Student: The target is an HxlR family transcriptional regulator from Streptomyces, with this sequence: MHLSKTNPYSAACPGRPLIDLIGAKWTILVVGCLTRGPQRFGELAAELEGVTPKALTQTLRQLERNGLVLRTVHPVIPPHVEYELTPLGRTLLGPVEALLGWTDANIELCSAAQRAYDADV

The starting minibinder is: SSAILDLFNKAADALEDVVESNVKDKKIREEIKKSLKSLKKLAKSMSKAELQKYIKEMKDTKEALLDD

The two are predicted to dock like this:
Amino acid sequence: MHLSKTNPYSAACPGRPLIDLIGAKWTILVVGCLTRGPQRFGELAAELEGVTPKALTQTLRQLERNGLVLRTVHPVIPPHVEYELTPLGRTLLGPVEALLGWTDANIELCSAAQRAYDADV
Amino acid sequence: SSAILDLFNKAADALEDVVESNVKDKKIREEIKKSLKSLKKLAKSMSKAELQKYIKEMKDTKEALLDD
């Protein structure tokens, strides 16, 4: 069966930017953090140890641009911004949880392989 | 007034500048500016811990609103 709308192995594929986003360093973790509901920018930054504000902003903007995250500006005291998954963004939770589960299940095997590789310099 | 109050006022001013430049919805822009004005008035009666909390929140909000 031919899927004429998507060929992820082609650089010209219209779906390639979405694949690139999903594969980016922080995307999986940001989506995972939003599982529980709306989060403030500072809450995401604190939970994602090692993320720079620029990297977090870039990730959130790409998710927003793709309709996966809703950004809400709250003009209260103090003013703040919250991020939450859209209904479309919530469809990523299954795949994200599967990938995170895979890493948890396989980290010991991967670490052993890495040590063997590094020892063979 | 104190050094922490000066930092608070600078954070509020910086956030207001970013709101003016980056928040397209006029009603939300004006509501935020009104909230910041109210917050600056209240700041003189806040504890150091309260001021530090608001400074962090205002800086985080500024980062979230900056165009990338």

Tutor: All the structures here are generated by a model, and the effects on binding are predicted from them rather than measured.

Student: What happens when the binder takes Tyr54Phe and Asp67Glu?

Tutor: The predicted effect is neutral. In helix 3, either ring at 54 rests on target Pro78, suggesting that the hydroxyl adds little. In the tail, either acid at 67 only grazes target Arg61. The starting sequence remains the working design.

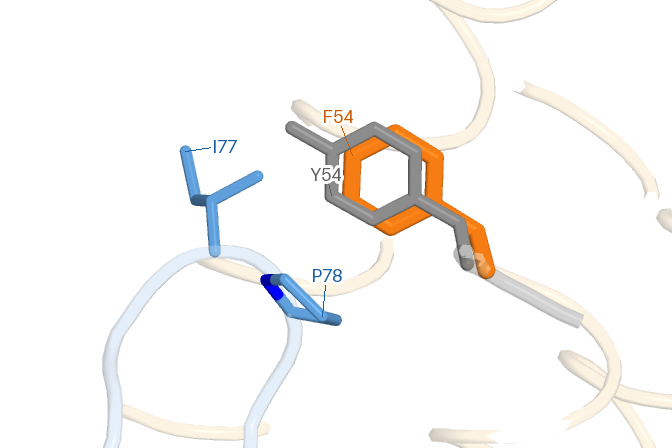
Tyr54Phe beside target Ile77 and Pro78, with the old side chain gray, the new one orange and target residues blue. The close-ups each come from a single predicted structure, whose polar contacts are dashed; a bond that most other predictions lack is treated as absent in the text.

Student: How about Glu31Val with Glu57Met?

Tutor: That is expected to hurt, and no reliable bound structure emerges. Glu31 in helix 2 lies against target Pro75, while Glu57 in helix 3 touches target Pro78 and forms a salt bridge with Arg40. Methionine cannot pair charges and valine suits helices poorly, so either could be responsible. Neither is kept.

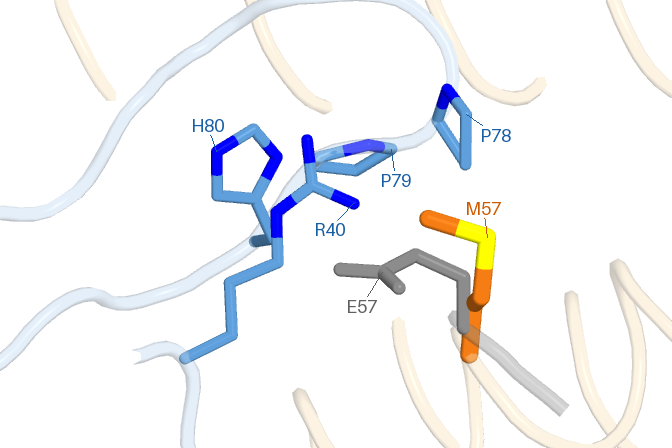
Glu57Met with target Arg40, Pro78, Pro79 and His80.

Student: And Ser35Ala alone?

Tutor: The predicted effect is positive. Ser35, in helix 2, hydrogen bonds to the target backbone at Pro75 and Val76. Alanine gives that up and sits against target Pro79. A small, nonpolar, helix-favoring residue may suit this proline-rich loop better than a hydroxyl does. This becomes the working design.

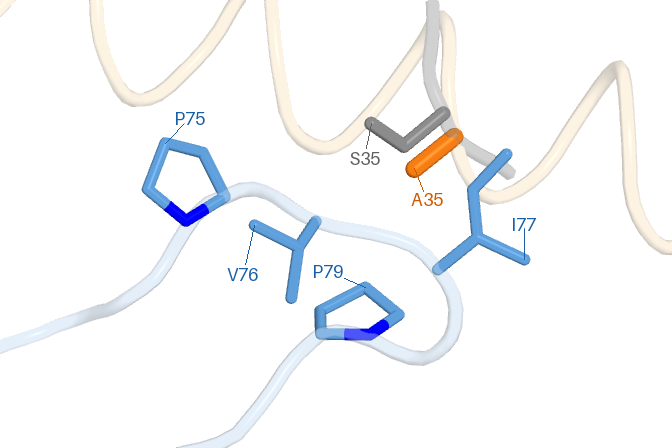
Ser35Ala with target Pro75, Val76, Ile77 and Pro79.

Student: What does Ile28Phe do?

Tutor: It is expected to hurt. Ile28 in helix 2 covers target Val73 and Pro75, but with phenylalanine the binder finds no dependable placement. The rigid ring may fit that patch poorly, so isoleucine stays.

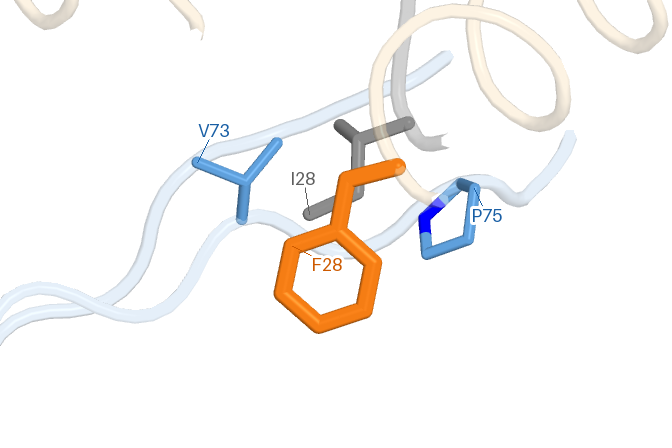
Ile28Phe with target Val73 and Pro75.

Student: Suppose we combine Leu39Phe, Glu57Ser and Glu63Leu.

Tutor: The predicted effect is negative. Phe39 keeps leucine's contacts with target Ile77 and Pro78, but the shorter Ser57 hardly reaches Pro78. Leu63 still meets target Phe41 and Pro53, though its backbone hydrogen bond to Thr57 disappears. Binder Thr61 also loses its packing against target Pro79. Helix 3 seems less well seated, and all three changes are dropped.

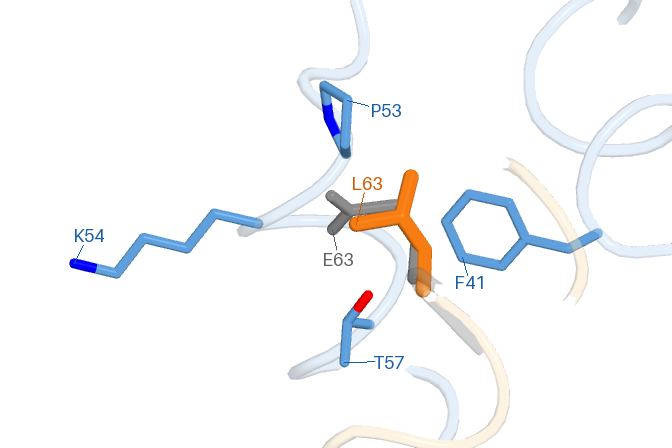
Glu63Leu with target Phe41, Pro53, Lys54 and Thr57.

Student: What about Leu39Arg, Asp60Asn and Ala64Ile?

Tutor: These are expected to hurt badly, leaving no trustworthy complex. Leu39 covers target Ile77 and Pro78, a nonpolar spot for a charge. Asp60 lies on target Phe41 and Gly42. Ala64 nestles among target Phe41, Val81 and Tyr83, its backbone bonded to Arg61 and Arg71, and isoleucine might crowd that site. The causes cannot be separated, and none carries forward.

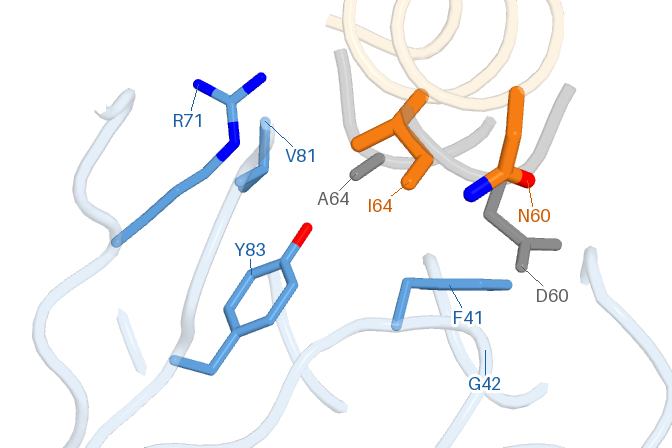
Ala64Ile and Asp60Asn with target Phe41, Gly42, Arg71, Val81 and Tyr83.

Student: How does Ala35Phe fare?

Tutor: Its predicted effect is strongly negative. Alanine's contact with target Pro79 gives way to a complex with no settled arrangement. The target loop probably runs too close to helix 2 to admit a ring, so Ala35 remains.

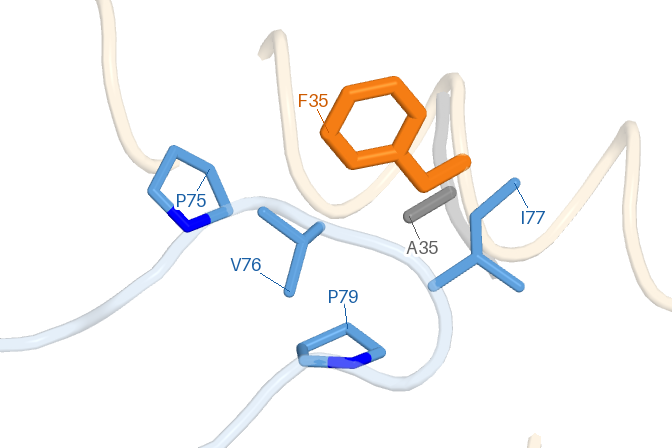
Ala35Phe with target Pro75, Val76, Ile77 and Pro79.

Student: And Ser38Lys together with Glu63Gln?

Tutor: The pair is expected to help. In helix 2, Ser38 only brushes target Ile77, whereas lysine packs against it, presumably using its long carbon chain. In helix 3, Gln63 retains the contacts with target Phe41 and Pro53 and the backbone bond to Thr57, then adds another hydrogen bond to Thr57. Either gain could matter, and both changes enter the working design.

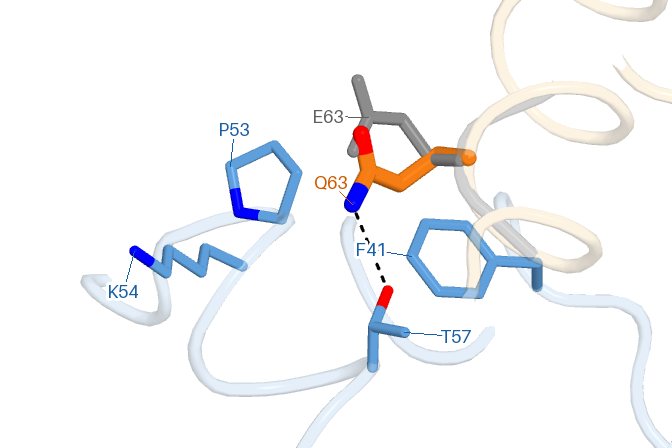
Glu63Gln with target Phe41, Pro53, Lys54 and Thr57.

Student: What comes of Phe8Ala, in helix 1?

Tutor: A positive predicted effect. Neither residue touches the target consistently, yet binder Leu15 now reaches target Pro79, and binder Leu42 and Tyr54 reach target Ile77. Removing the ring may let the helices settle differently around the target loop. Ala8 joins the working design.

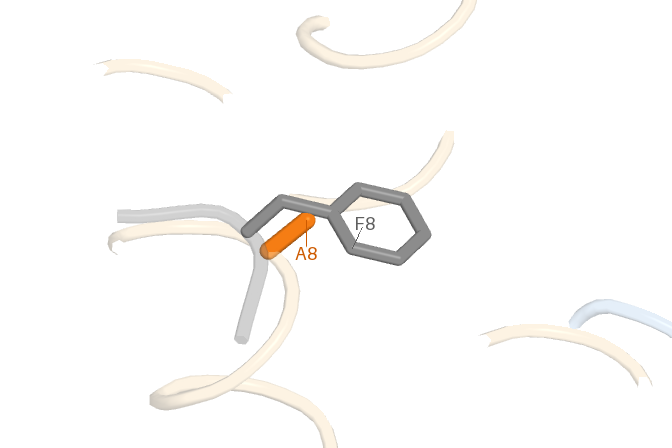
Phe8Ala, with no target residue near enough to draw.

Student: How do Glu31Leu, Leu36Tyr and Leu65Tyr do together?

Tutor: They are expected to hurt a great deal. Leu31 adds target Pro79 to its Pro75 contact, and Tyr65, just past helix 3, spreads from target Val81 onto Arg71 and Val73. Binder Ala35 and Lys38 gain contacts too. But position 36 and binder Leu15 lose target Pro79, and binder Ile32 loses both Pro75 and Pro79. The new contacts apparently cannot replace that grip on the prolines, so the set is discarded.

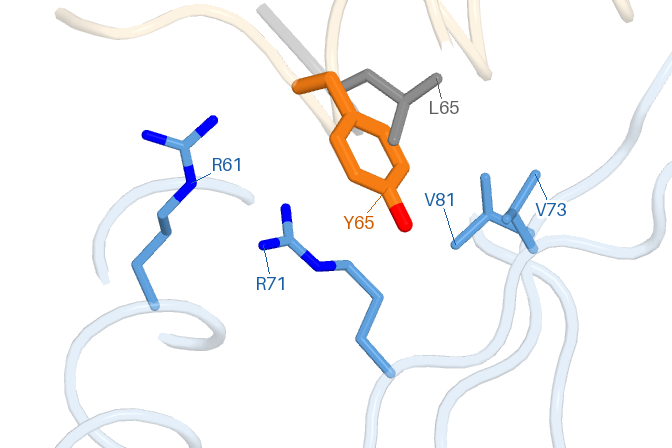
Leu65Tyr with target Arg61, Arg71, Val73 and Val81.

Student: What about Glu31Lys, Glu57Ile and Thr61Asn?

Tutor: The predicted effect is sharply negative, with no credible binding mode. Lys31 reverses the charge beside target Pro75, and Ile57 cannot make the salt bridge to target Arg40. Asparagine replaces a threonine that fits against target Pro79 and His80 and hydrogen bonds to the Pro79 backbone. Disturbing two polar anchors may be too much. The working design stands.

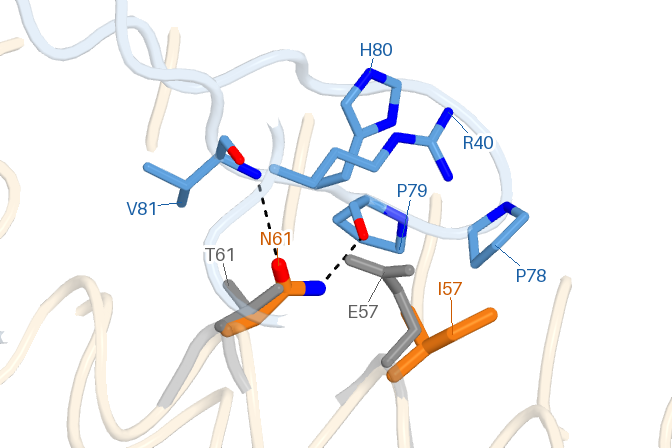
Thr61Asn and Glu57Ile with target Arg40, Pro78, Pro79, His80 and Val81.

Student: Then Ile32Trp, Ala35Arg and Asp68Val?

Tutor: Those are expected to hurt severely, and the binder's position becomes uncertain. Ile32 sits on target Pro75 and Pro79, and Ala35 now just skims the same loop, so two bulky replacements could crowd it. Asp68, at the binder's tip, has no lasting contact to lose. None is adopted.

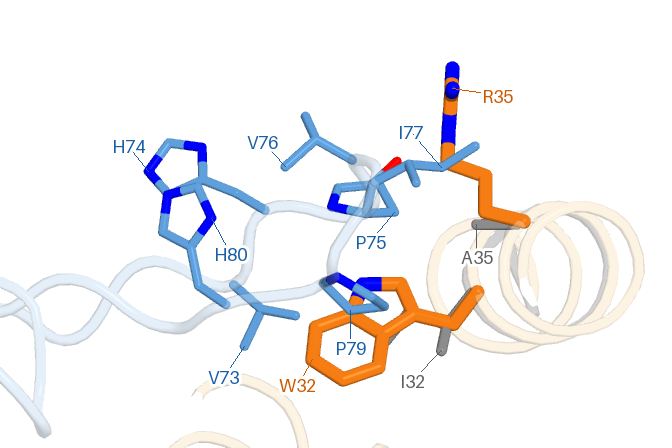
Ile32Trp and Ala35Arg along the target stretch from Val73 to His80.

Student: What happens with Ile28Leu, Ile32Leu and Leu66Gln?

Tutor: Together they are expected to help. Leu28 touches target Pro75 as well as Val73, and Leu32 adds Val73 to Pro75 and Pro79. Leucine branches farther from the backbone, which may improve the fit without adding bulk. Position 66 goes from no stable contact to a backbone hydrogen bond with target Arg61. Binder Gln63 loses its backbone bond to target Thr57, and binder Ala64 its contact with target Tyr83. No single change can claim the gain, and all three go into the working design.

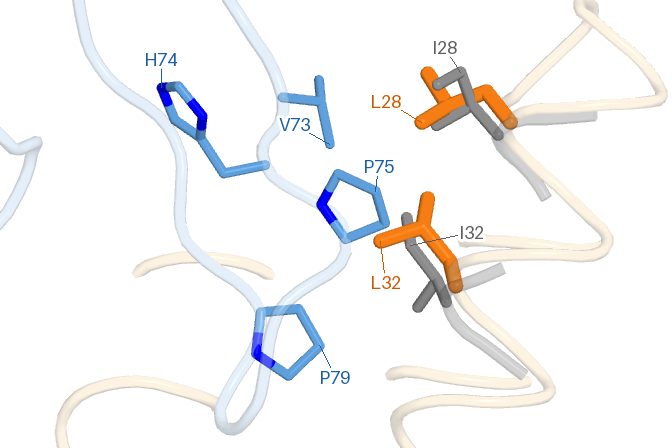
Ile32Leu and Ile28Leu with target Val73, His74, Pro75 and Pro79.

Student: And Ala35Ile, Gln63His and Ala64Gln?

Tutor: Here the predicted effect is negative. Ile35 packs more fully against the target loop, and Gln64 gains hydrogen bonds to target Thr57 and Tyr83. His63, however, loses glutamine's packing on target Phe41 and Pro53 and its bond to Thr57. That loss may outweigh the gains, or the larger residues may strain the fit. We keep the working design.

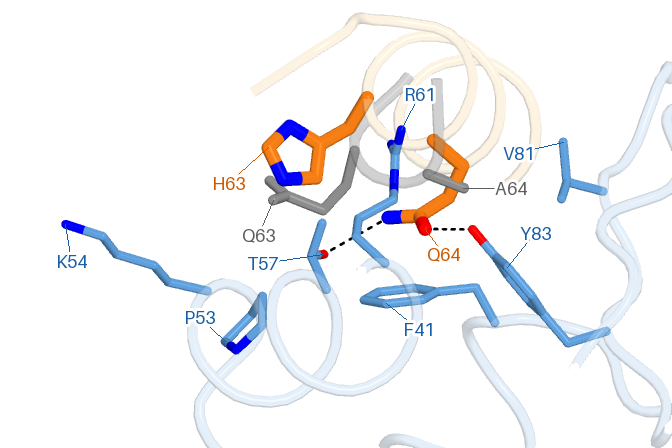
Ala64Gln and Gln63His with target Phe41, Pro53, Thr57, Arg61, Val81 and Tyr83.

Student: What do Asp60Gly and Leu65Tyr give?

Tutor: A large negative predicted effect. Asp60 rests on target Phe41 and Gly42, while glycine scarcely meets Phe41 and may loosen helix 3. Tyr65 trades leucine's contact with target Val81 and its backbone bond to Arg61 for packing on Arg71 and Val73. Binder Ala64 loses target Phe41 as well. This end of the interface seems to slip, and both changes are set aside.

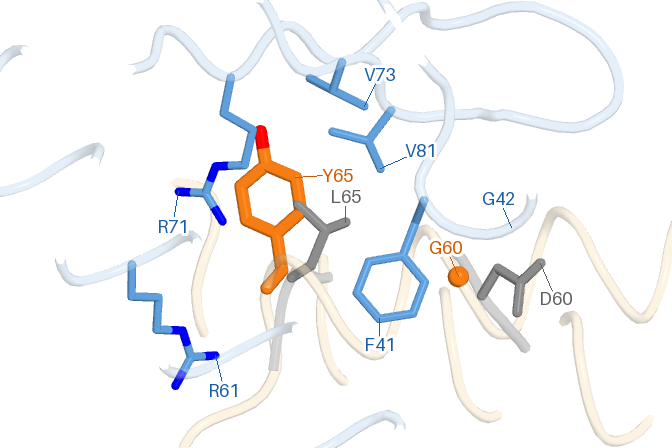
Leu65Tyr and Asp60Gly with target Phe41, Gly42, Arg61, Arg71, Val73 and Val81.

Student: What about Leu32Asn by itself?

Tutor: It is expected to hurt. Leucine spans target Val73, Pro75 and Pro79, but asparagine holds only Pro75, and binder Leu28 loses Val73 too. Binder Met58 and Ala64 pick up target Pro78 and Tyr83, without making up the difference. Since the two side chains are similar in size, this suggests that 32 needs to be nonpolar. Leucine stays.

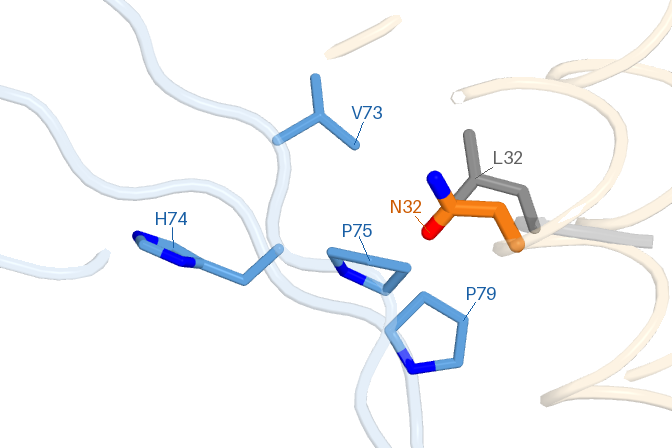
Leu32Asn with target Val73, His74, Pro75 and Pro79.

Student: How about Glu31Tyr with Leu65Gln?

Tutor: The predicted effect is very negative, and no convincing complex forms. Tyrosine puts a large ring where Glu31 meets target Pro75, and glutamine puts a polar group where Leu65 covers target Val81. Either might spoil the fit, so neither is taken.

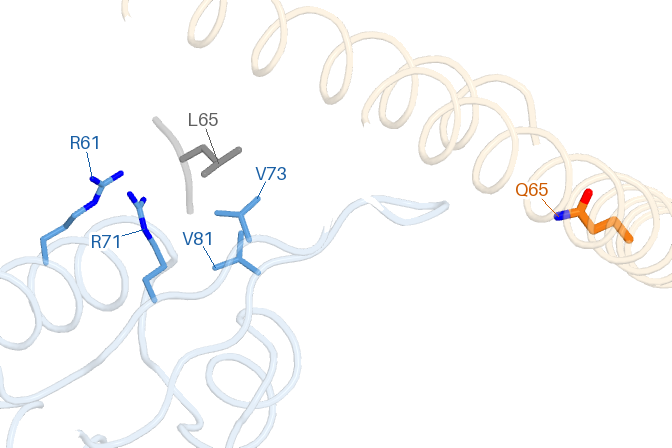
Leu65Gln, laid onto the earlier design's pose, with target Arg61, Arg71, Val73 and Val81.

Student: And Asp67Glu on its own?

Tutor: It is expected to make no real difference. The longer side chain carries the same charge and still makes only glancing contact with target Arg61. The working design keeps Asp67.

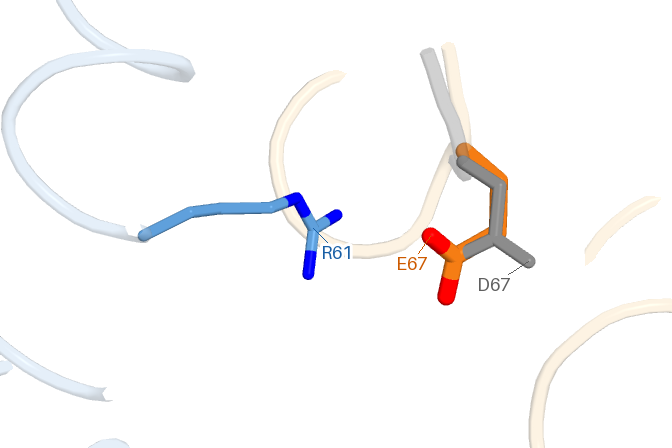
Asp67Glu with target Arg61.

Student: What follows from Ala35Gly, Glu57Leu and Leu65Met?

Tutor: They are expected to hurt considerably, with no well-defined bound arrangement. Glycine may weaken helix 2 beside the target loop. Leu57 cannot reproduce glutamate's salt bridge to target Arg40, and methionine is more flexible than the leucine on target Val81. Their separate shares are unknown, and none is retained.

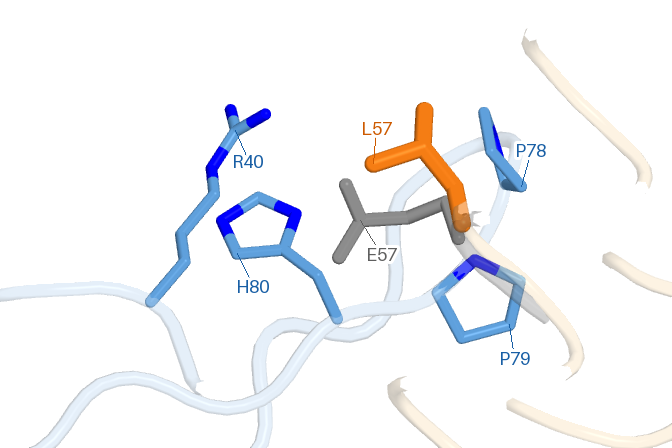
Glu57Leu with target Arg40, Pro78, Pro79 and His80.

Student: Which design comes out best overall?

Tutor: The one carrying Phe8Ala, Ile28Leu, Ile32Leu, Ser35Ala, Ser38Lys, Glu63Gln and Leu66Gln. It is predicted to bind far better than the start, with a confidently modelled interface. Its sequence is: SSAILDLANKAADALEDVVESNVKDKKLREELKKALKKLKKLAKSMSKAELQKYIKEMKDTKQALQDD

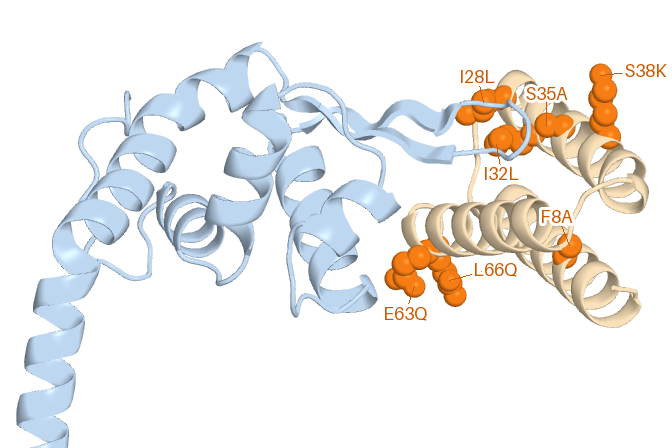
The whole final complex, with the target pale blue, the binder pale orange and side chains that differ from the start as orange spheres.

Student: So what does this target want from a binder?

Tutor: The predictions favor a nonpolar cradle for the target stretch from Val73 to Pro79. Binder leucines at 15, 28, 32, 36, 39 and 42 supply it, along with Tyr54, Lys38 and Glu31. They favor alanine at 35, close to that loop, and at 8, away from the target.

Along helix 3 and the tail, the favored design has Glu57 pairing with target Arg40, Thr61 bonding to the target Pro79 backbone, and Gln63 bonding to target Thr57. Asp60 and a small Ala64 rest on target Phe41, Leu65 covers target Val81, and the binder backbone from 64 to 66 engages target Arg61. Position 67 accepts either acid.

The clearest things to avoid, judging by single changes, are phenylalanine at 28 or 35 and a polar asparagine at 32. Replacing Glu31, Glu57, Asp60, Ala64 or Leu65 also goes with poorer predictions, though always alongside other changes. Extra contacts are not expected to help reliably when they cost the existing hold on the target's prolines or Phe41.